The starting design was an 83-residue minibinder modelled against a WYL domain-containing protein from an unclassified Streptomyces. The target sequence may represent a single domain of that protein.

Target: QGRLQPDHGASRVDGDARRAVVRLKAPLAEAARLVPPSAGVLEAESAESCRLSAGASSLDELSVHVLMMGIDFEVIEPPGLTVVLREARDRLTRALDGP

Starting design: PNSYFVFIGVPAELTPEVKEAILSYVKELLEGGEYGYMSREELEEQLAYYKKQFEEFKAQEDPDEEVIKLYEEIIKLFEEKLQ

Predicted starting complex, target first:
Amino acid sequence: QGRLQPDHGASRVDGDARRAVVRLKAPLAEAARLVPPSAGVLEAESAESCRLSAGASSLDELSVHVLMMGIDFEVIEPPGLTVVLREARDRLTRALDGP
Amino acid sequence: PNSYFVFIGVPAELTPEVKEAILSYVKELLEGGEYGYMSREELEEQLAYYKKQFEEFKAQEDPDEEVIKLYEEIIKLFEEKLQ
């Protein structure tokens, strides 16, 4: 089922195991052009940063969505997303450089 | 559909910097670059979102007055665009 849920914002609570908060290091307008609506809700934090509260069916899927936005970011929660991202970094290192 | 625009959250308390970022973005979105590709359906979806968020916010104990004013301004901007 494609994601596309126009009313996904309305039912954002569904168990929390697959939610994350990340800080995007960009102004609100820039982040808003790059964050698809299905990703979650974007909230300005300062002139140069936003928080994205996002959900997906898995942390692996979330990591892909965050990376594809092309914005420098920090993981606020959960620690499992940091683990997934580090594993992805290791796979990329092997793909590009080898062990 | 991929054409829908991301929803912007309004925090429960505002700094002037954040208030201005939100309003500036909403105004730019609506005037738009004559664009953002927002159809009437997308405008209605955004308006419904802000109305729902505002009703939920107003239901809180002692809601912050500046946040109330921001919601009212955002809703007014979308309503004016839809007429």

The binder laid an N-terminal loop along a target strand, with the backbones of its F7 and G9 hydrogen-bonded to that of target L42. Binder V6, I8 and Y25 covered a largely nonpolar patch formed by target L28, A29, A32, P37 and L42. Further along, binder P11, V18 and E17 met target residues E43 to A47. All structures and outcomes reported here came from a structure prediction model, and real binding may differ. Each candidate carried one substitution in the binder and was compared with the baseline, the best design up to that point.

The first candidate, P11->Y, replaced a loop proline that rested against target E43. It was predicted to bind far more weakly and was discarded. The model could not place this binder reliably, so no new contacts could be assigned. Proline is compact and restricts the backbone, and a tyrosine may have both loosened the loop and crowded the target strand.

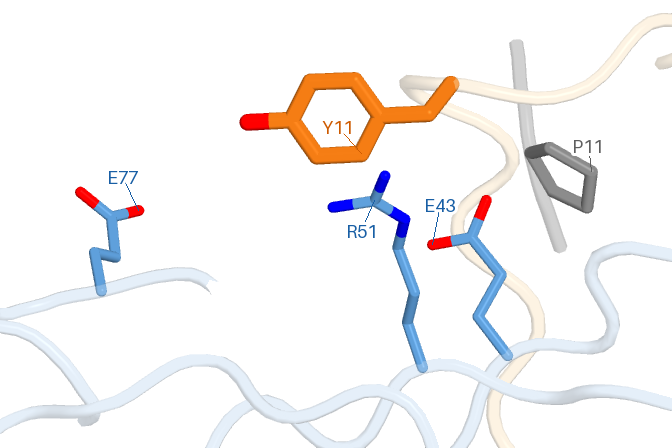
P11->Y, laid onto the earlier design's pose near target E43, R51 and E77, with the old side chain gray, the new one orange and target residues blue. In every panel, a dashed line is a polar contact in that particular model; some don't hold up in repeat predictions, and the text doesn't count them.

In the binder's first helix, V18->R changed a valine that lay against target A44 and E45. Predicted binding was much weaker, again without a dependable pose, and valine was kept. Although arginine can pair with glutamate, its long, charged side chain probably did not fit where a small hydrophobic one had sat close to an alanine.

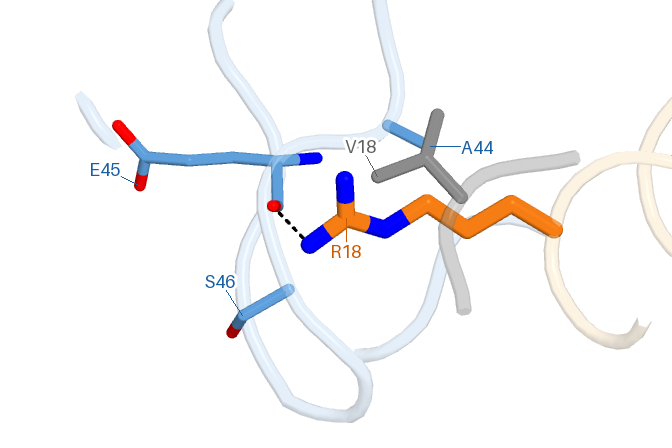
V18->R beside target A44, E45 and S46.

One turn along that helix, I22->V shortened a side chain that only grazed target L28. The candidate was predicted to bind about as tightly as the baseline, which stood. The valine brushed L28 and A44, suggesting that the lost methyl group had contributed little.

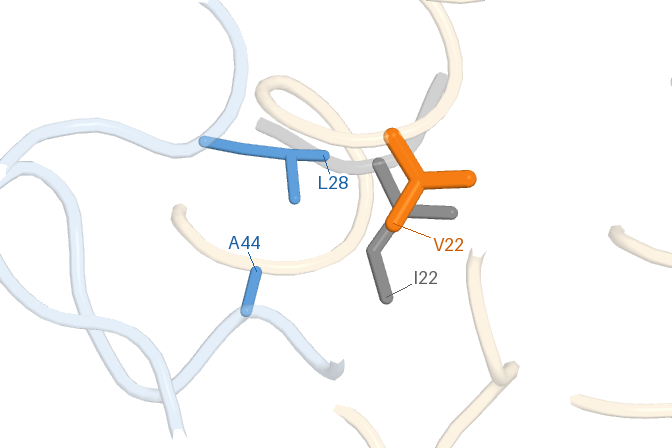
I22->V with target L28 and A44.

K52->W placed a large aromatic residue in the binder's second helix, where the lysine had no persistent contact with the target. Predicted binding was essentially unchanged, and the substitution was not adopted. Tryptophan found no lasting partner either, so its hydrophobic surface apparently added nothing to the interface.

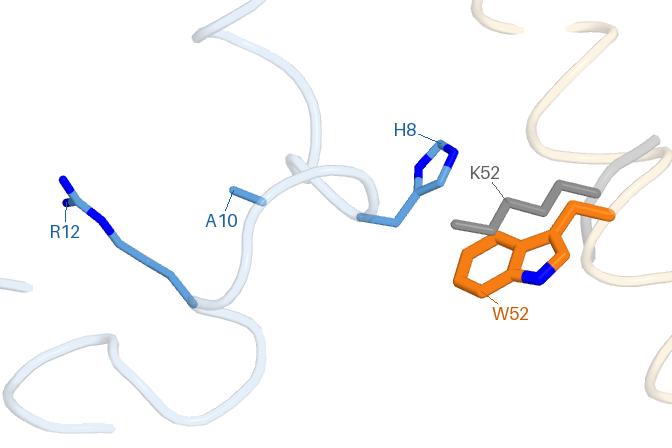
K52->W with target H8, A10 and R12.

Near the binder's N-terminus, Y4->S exchanged a tyrosine in marginal contact with target P37 for a small polar residue. This candidate was predicted to bind more tightly and became the baseline. Serine touched P37 just as lightly, so the contacts did not explain the gain. Removing a bulky, little-used ring may have helped the loop to settle.

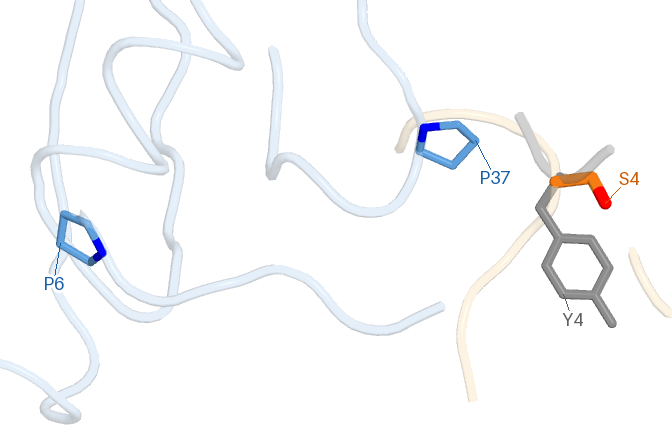
Y4->S near target P6 and P37.

With S4 in place, I8->A trimmed the loop isoleucine that pressed against target L28 and L42. The model predicted far weaker binding and gave no trustworthy placement, so isoleucine stayed. Alanine probably left a gap against these leucines, removing hydrophobic support between the binder residues that hydrogen-bonded to the strand.

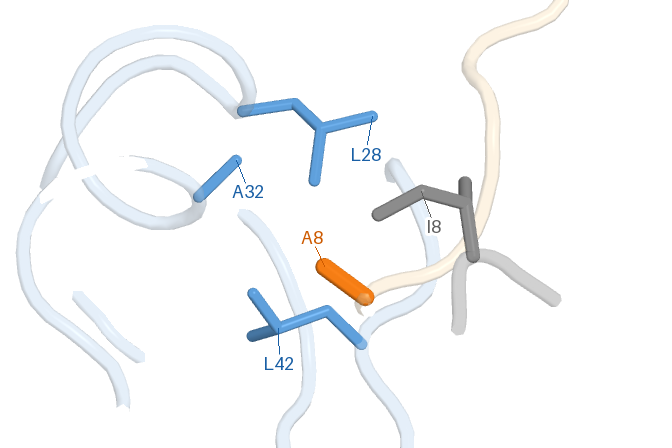
I8->A among target L28, A32 and L42.

Y49->F removed the hydroxyl from a second-helix tyrosine that skimmed target V41. No appreciable change in affinity was predicted, and the baseline was retained. Phenylalanine sat more firmly against V41, as suits a nonpolar ring, while target S46 lost its packing with binder E17 and gained contact with binder V18. These adjustments seemed to bring no net benefit.

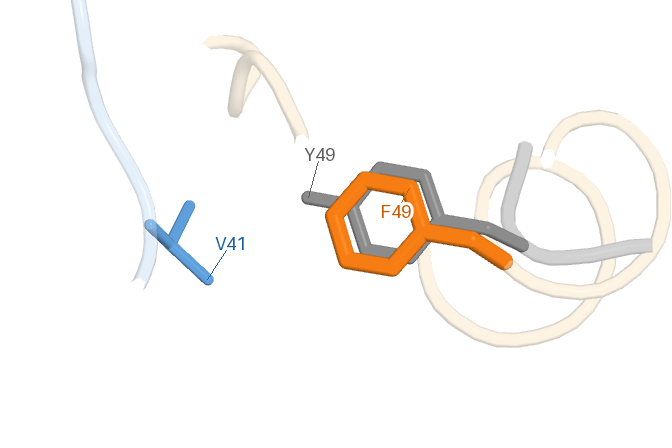
Y49->F beside target V41.

In the N-terminal loop, F5->P replaced a phenylalanine that made only glancing contact with target P37. The candidate was predicted to bind more weakly and was set aside. Proline kept that faint contact, and binder V6 gained one with target V35, so no lost contact accounted for the decline. The phenyl ring may have supported the loop's shape, or proline may have constrained the backbone unfavorably.

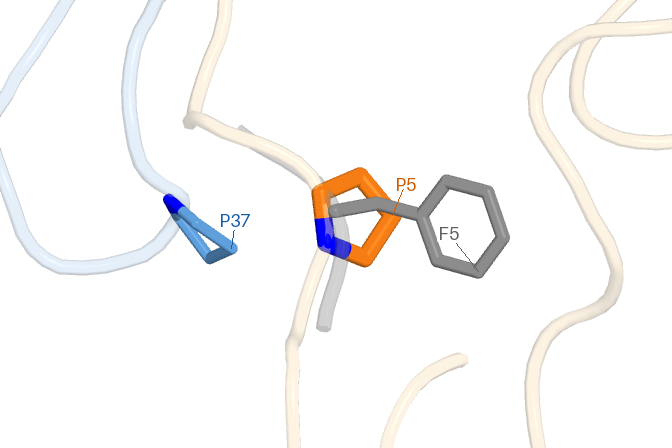
F5->P beside target P37.

A21->I enlarged a first-helix alanine that scarcely reached target L28 and A44. Tighter binding was predicted, and the substitution joined S4 in the baseline. Isoleucine made substantial contact with target L28, S46 and A47, although binder E17 no longer packed against S46. The branched hydrocarbon probably filled space that alanine had left open, extending the hydrophobic interface around L28.

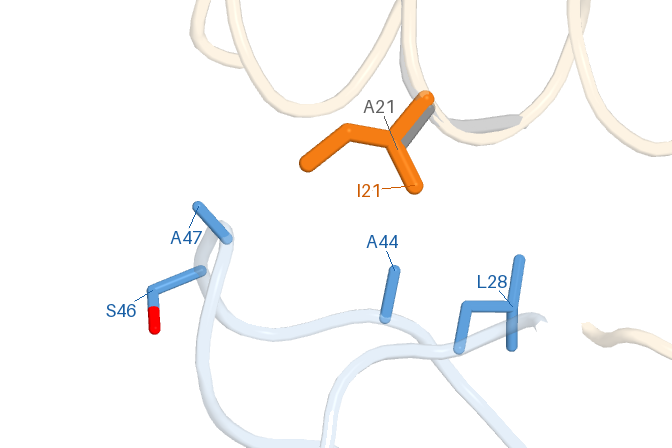
A21->I with target L28, A44, S46 and A47, the old binder laid onto the new pose.

A12->D introduced a negative charge at a binder loop position that had no steady contact with the target. The predicted affinity stayed about level, and alanine was retained. Aspartate also remained clear of the target, which probably left its charge exposed to solvent.

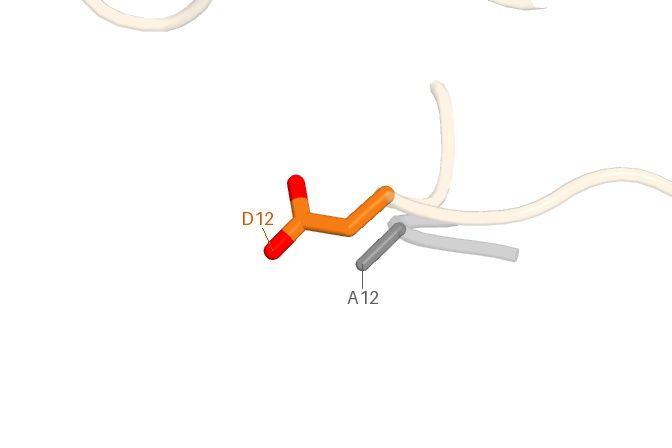
A12->D, with no target residue close enough to be drawn.

K52->R returned to the second-helix lysine that lay outside the interface, this time preserving its charge. The candidate was predicted to bind much like the baseline and was not carried forward. Arginine formed no stable contact, and together with the tryptophan result this suggested that the position had little influence on recognition.

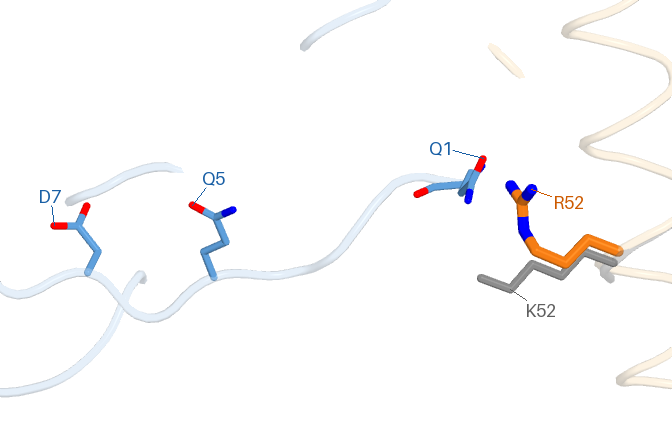
K52->R with target Q1, Q5 and D7.

Y25->F took the hydroxyl from the first-helix tyrosine that covered target L28, A29 and A32. Binding was predicted to be weaker, so tyrosine stayed. Phenylalanine covered the same residues, but binder V6 lost its contact with target P37. No hydrogen bond from the hydroxyl to the target had been identified, and the cause remained uncertain. The group may have helped to position neighbouring parts of the binder.

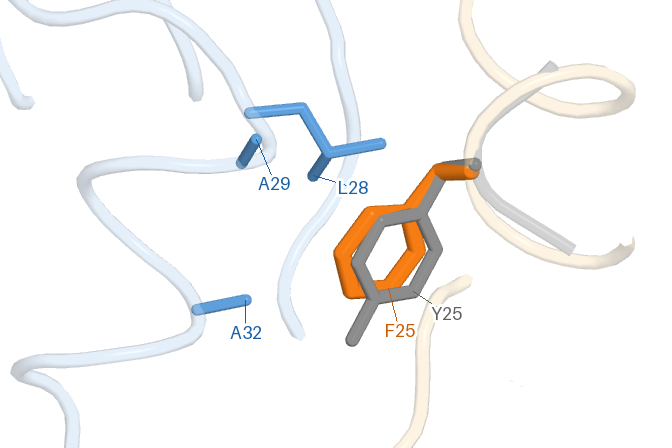
Y25->F against target L28, A29 and A32.

F7->L altered a loop residue that engaged the target through its backbone hydrogen bond with L42. The model predicted similar affinity, leaving the baseline as it was. Leucine preserved the bond and added side-chain contact with target V41. Since the bond involved only main-chain atoms, it apparently did not require an aromatic ring.

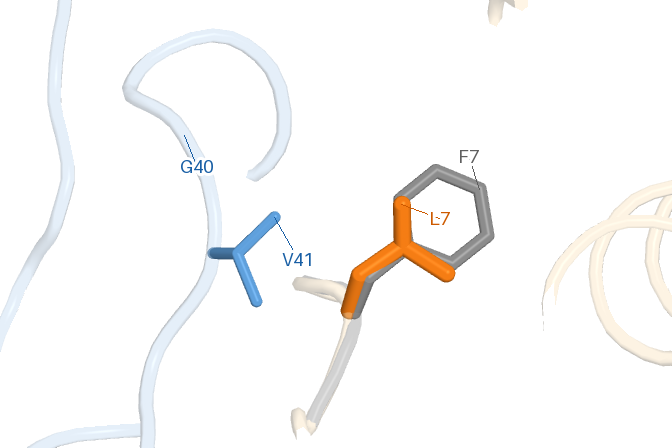
F7->L beside target G40 and V41.

At the same position, F7->Y added a hydroxyl to the ring of the residue paired with target L42. This candidate was predicted to bind neither more tightly nor more weakly, and it was not kept. The backbone bond persisted, and the hydroxyl found no partner on the target.

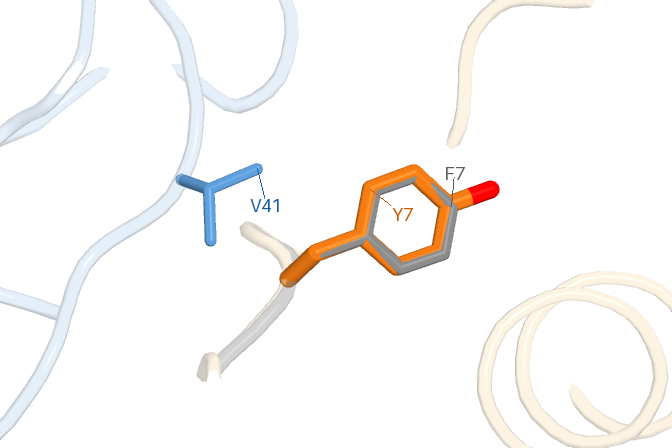
F7->Y beside target V41.

I22->V was then tested on the baseline carrying S4 and I21, in which binder I22 lightly touched both target L28 and A44. Predicted binding again hardly moved, and isoleucine remained. Valine made the same light contacts, so either branched hydrophobic residue appeared adequate, even beside the enlarged residue 21.

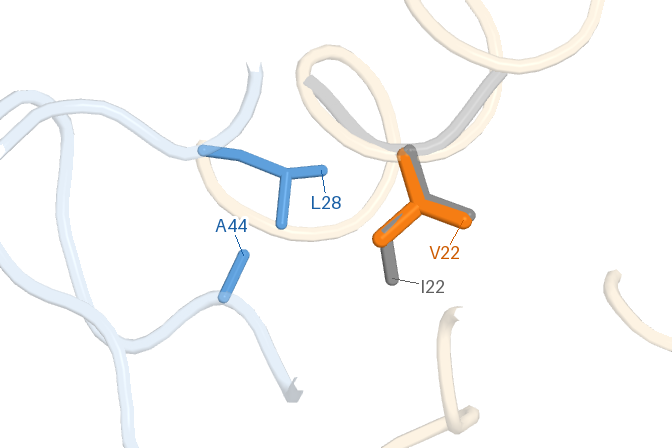
I22->V near target L28 and A44.

F7->Q put a flexible polar side chain on the residue whose backbone bonded to target L42. The candidate was predicted to bind more tightly and became the new baseline. Glutamine kept the bond and lay against target V41, while binder V6 exchanged contact with target P37 for V35. Leucine had also reached V41 without benefit, so that contact alone could not explain the gain. Glutamine may have suited a partly exposed site, resting its methylene groups on the valine and leaving its amide in water.

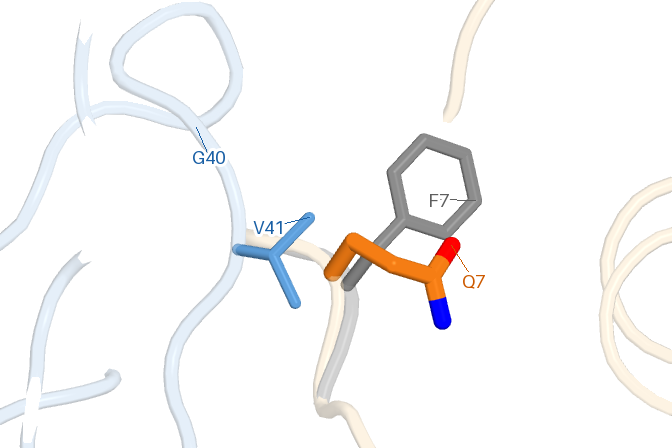
F7->Q beside target G40 and V41.

Y35->F modified a binder loop tyrosine that brushed target A29, A32 and R33. Affinity was predicted to be about the same, and the substitution was dropped. Phenylalanine settled against R33, whose long side chain can accommodate an aromatic ring, but trading diffuse contacts for this closer one seemed to offer no advantage.

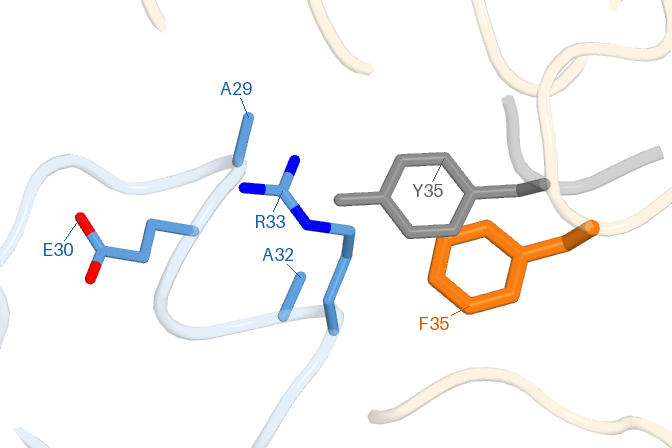
Y35->F with target A29, E30, A32 and R33.

F5->S placed a small polar residue where the loop phenylalanine just touched target P37. Far weaker binding was predicted, and the candidate was rejected. Serine had no sustained contact with the target, and the binder adopted a different pose. Because proline had also been unfavorable here, the phenyl ring probably helped to organize the binding loop in a way that its slight target contact did not reveal.

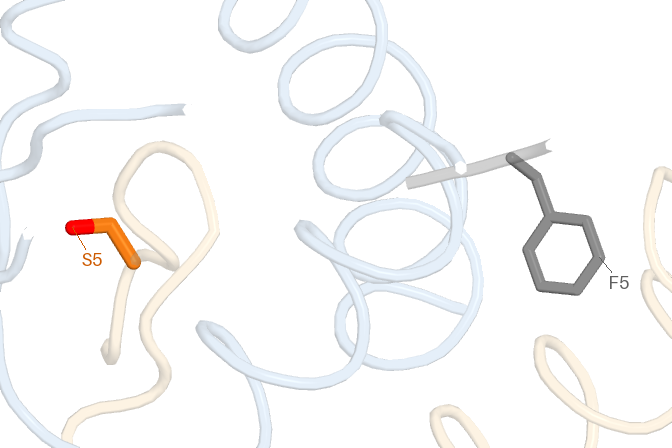
F5->S, the old binder laid onto the new pose, with no target residue close enough to be drawn.

The best design overall combined Y4->S, A21->I and F7->Q. It was predicted to bind far more tightly than the starting design, and its interface was modelled with confidence.

Final design: PNSSFVQIGVPAELTPEVKEIILSYVKELLEGGEYGYMSREELEEQLAYYKKQFEEFKAQEDPDEEVIKLYEEIIKLFEEKLQ

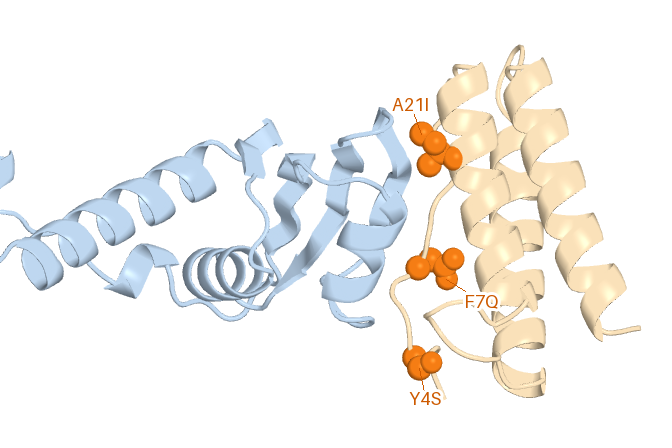
The whole final complex, with the target pale blue, the binder pale orange and the side chains that differ from the start shown as orange spheres.

Taken together, the predictions favored a binder that paired its backbone with target L42, through residues 7 and 9, and covered the adjoining nonpolar surface with well-fitted side chains. In the final design, binder V6 met target A32, V35 and L42, I8 met L28 and L42, and I21 met L28 and A47. Binder V18 and I22 lay against target A44, Y25 covered L28, A29 and A32, and E34 rested on R33 at the margin. Positions 8 and 21 called for a hydrophobic side chain larger than alanine, position 18 for a compact one, and position 22 accepted isoleucine or valine. Tyrosine was preferred to phenylalanine at 25, glutamine to the hydrophobic and aromatic residues tried at 7, and serine to tyrosine at 4.

The predictions argued most strongly against shrinking I8, putting arginine at 18 or tyrosine at 11, and exchanging F5 for serine, with proline at 5 also unfavorable. The substitutions tried at binder positions 12, 35, 49 and 52 made little difference. The model thus favored filling the space beside target L28 while preserving the loop that held the binder against the strand.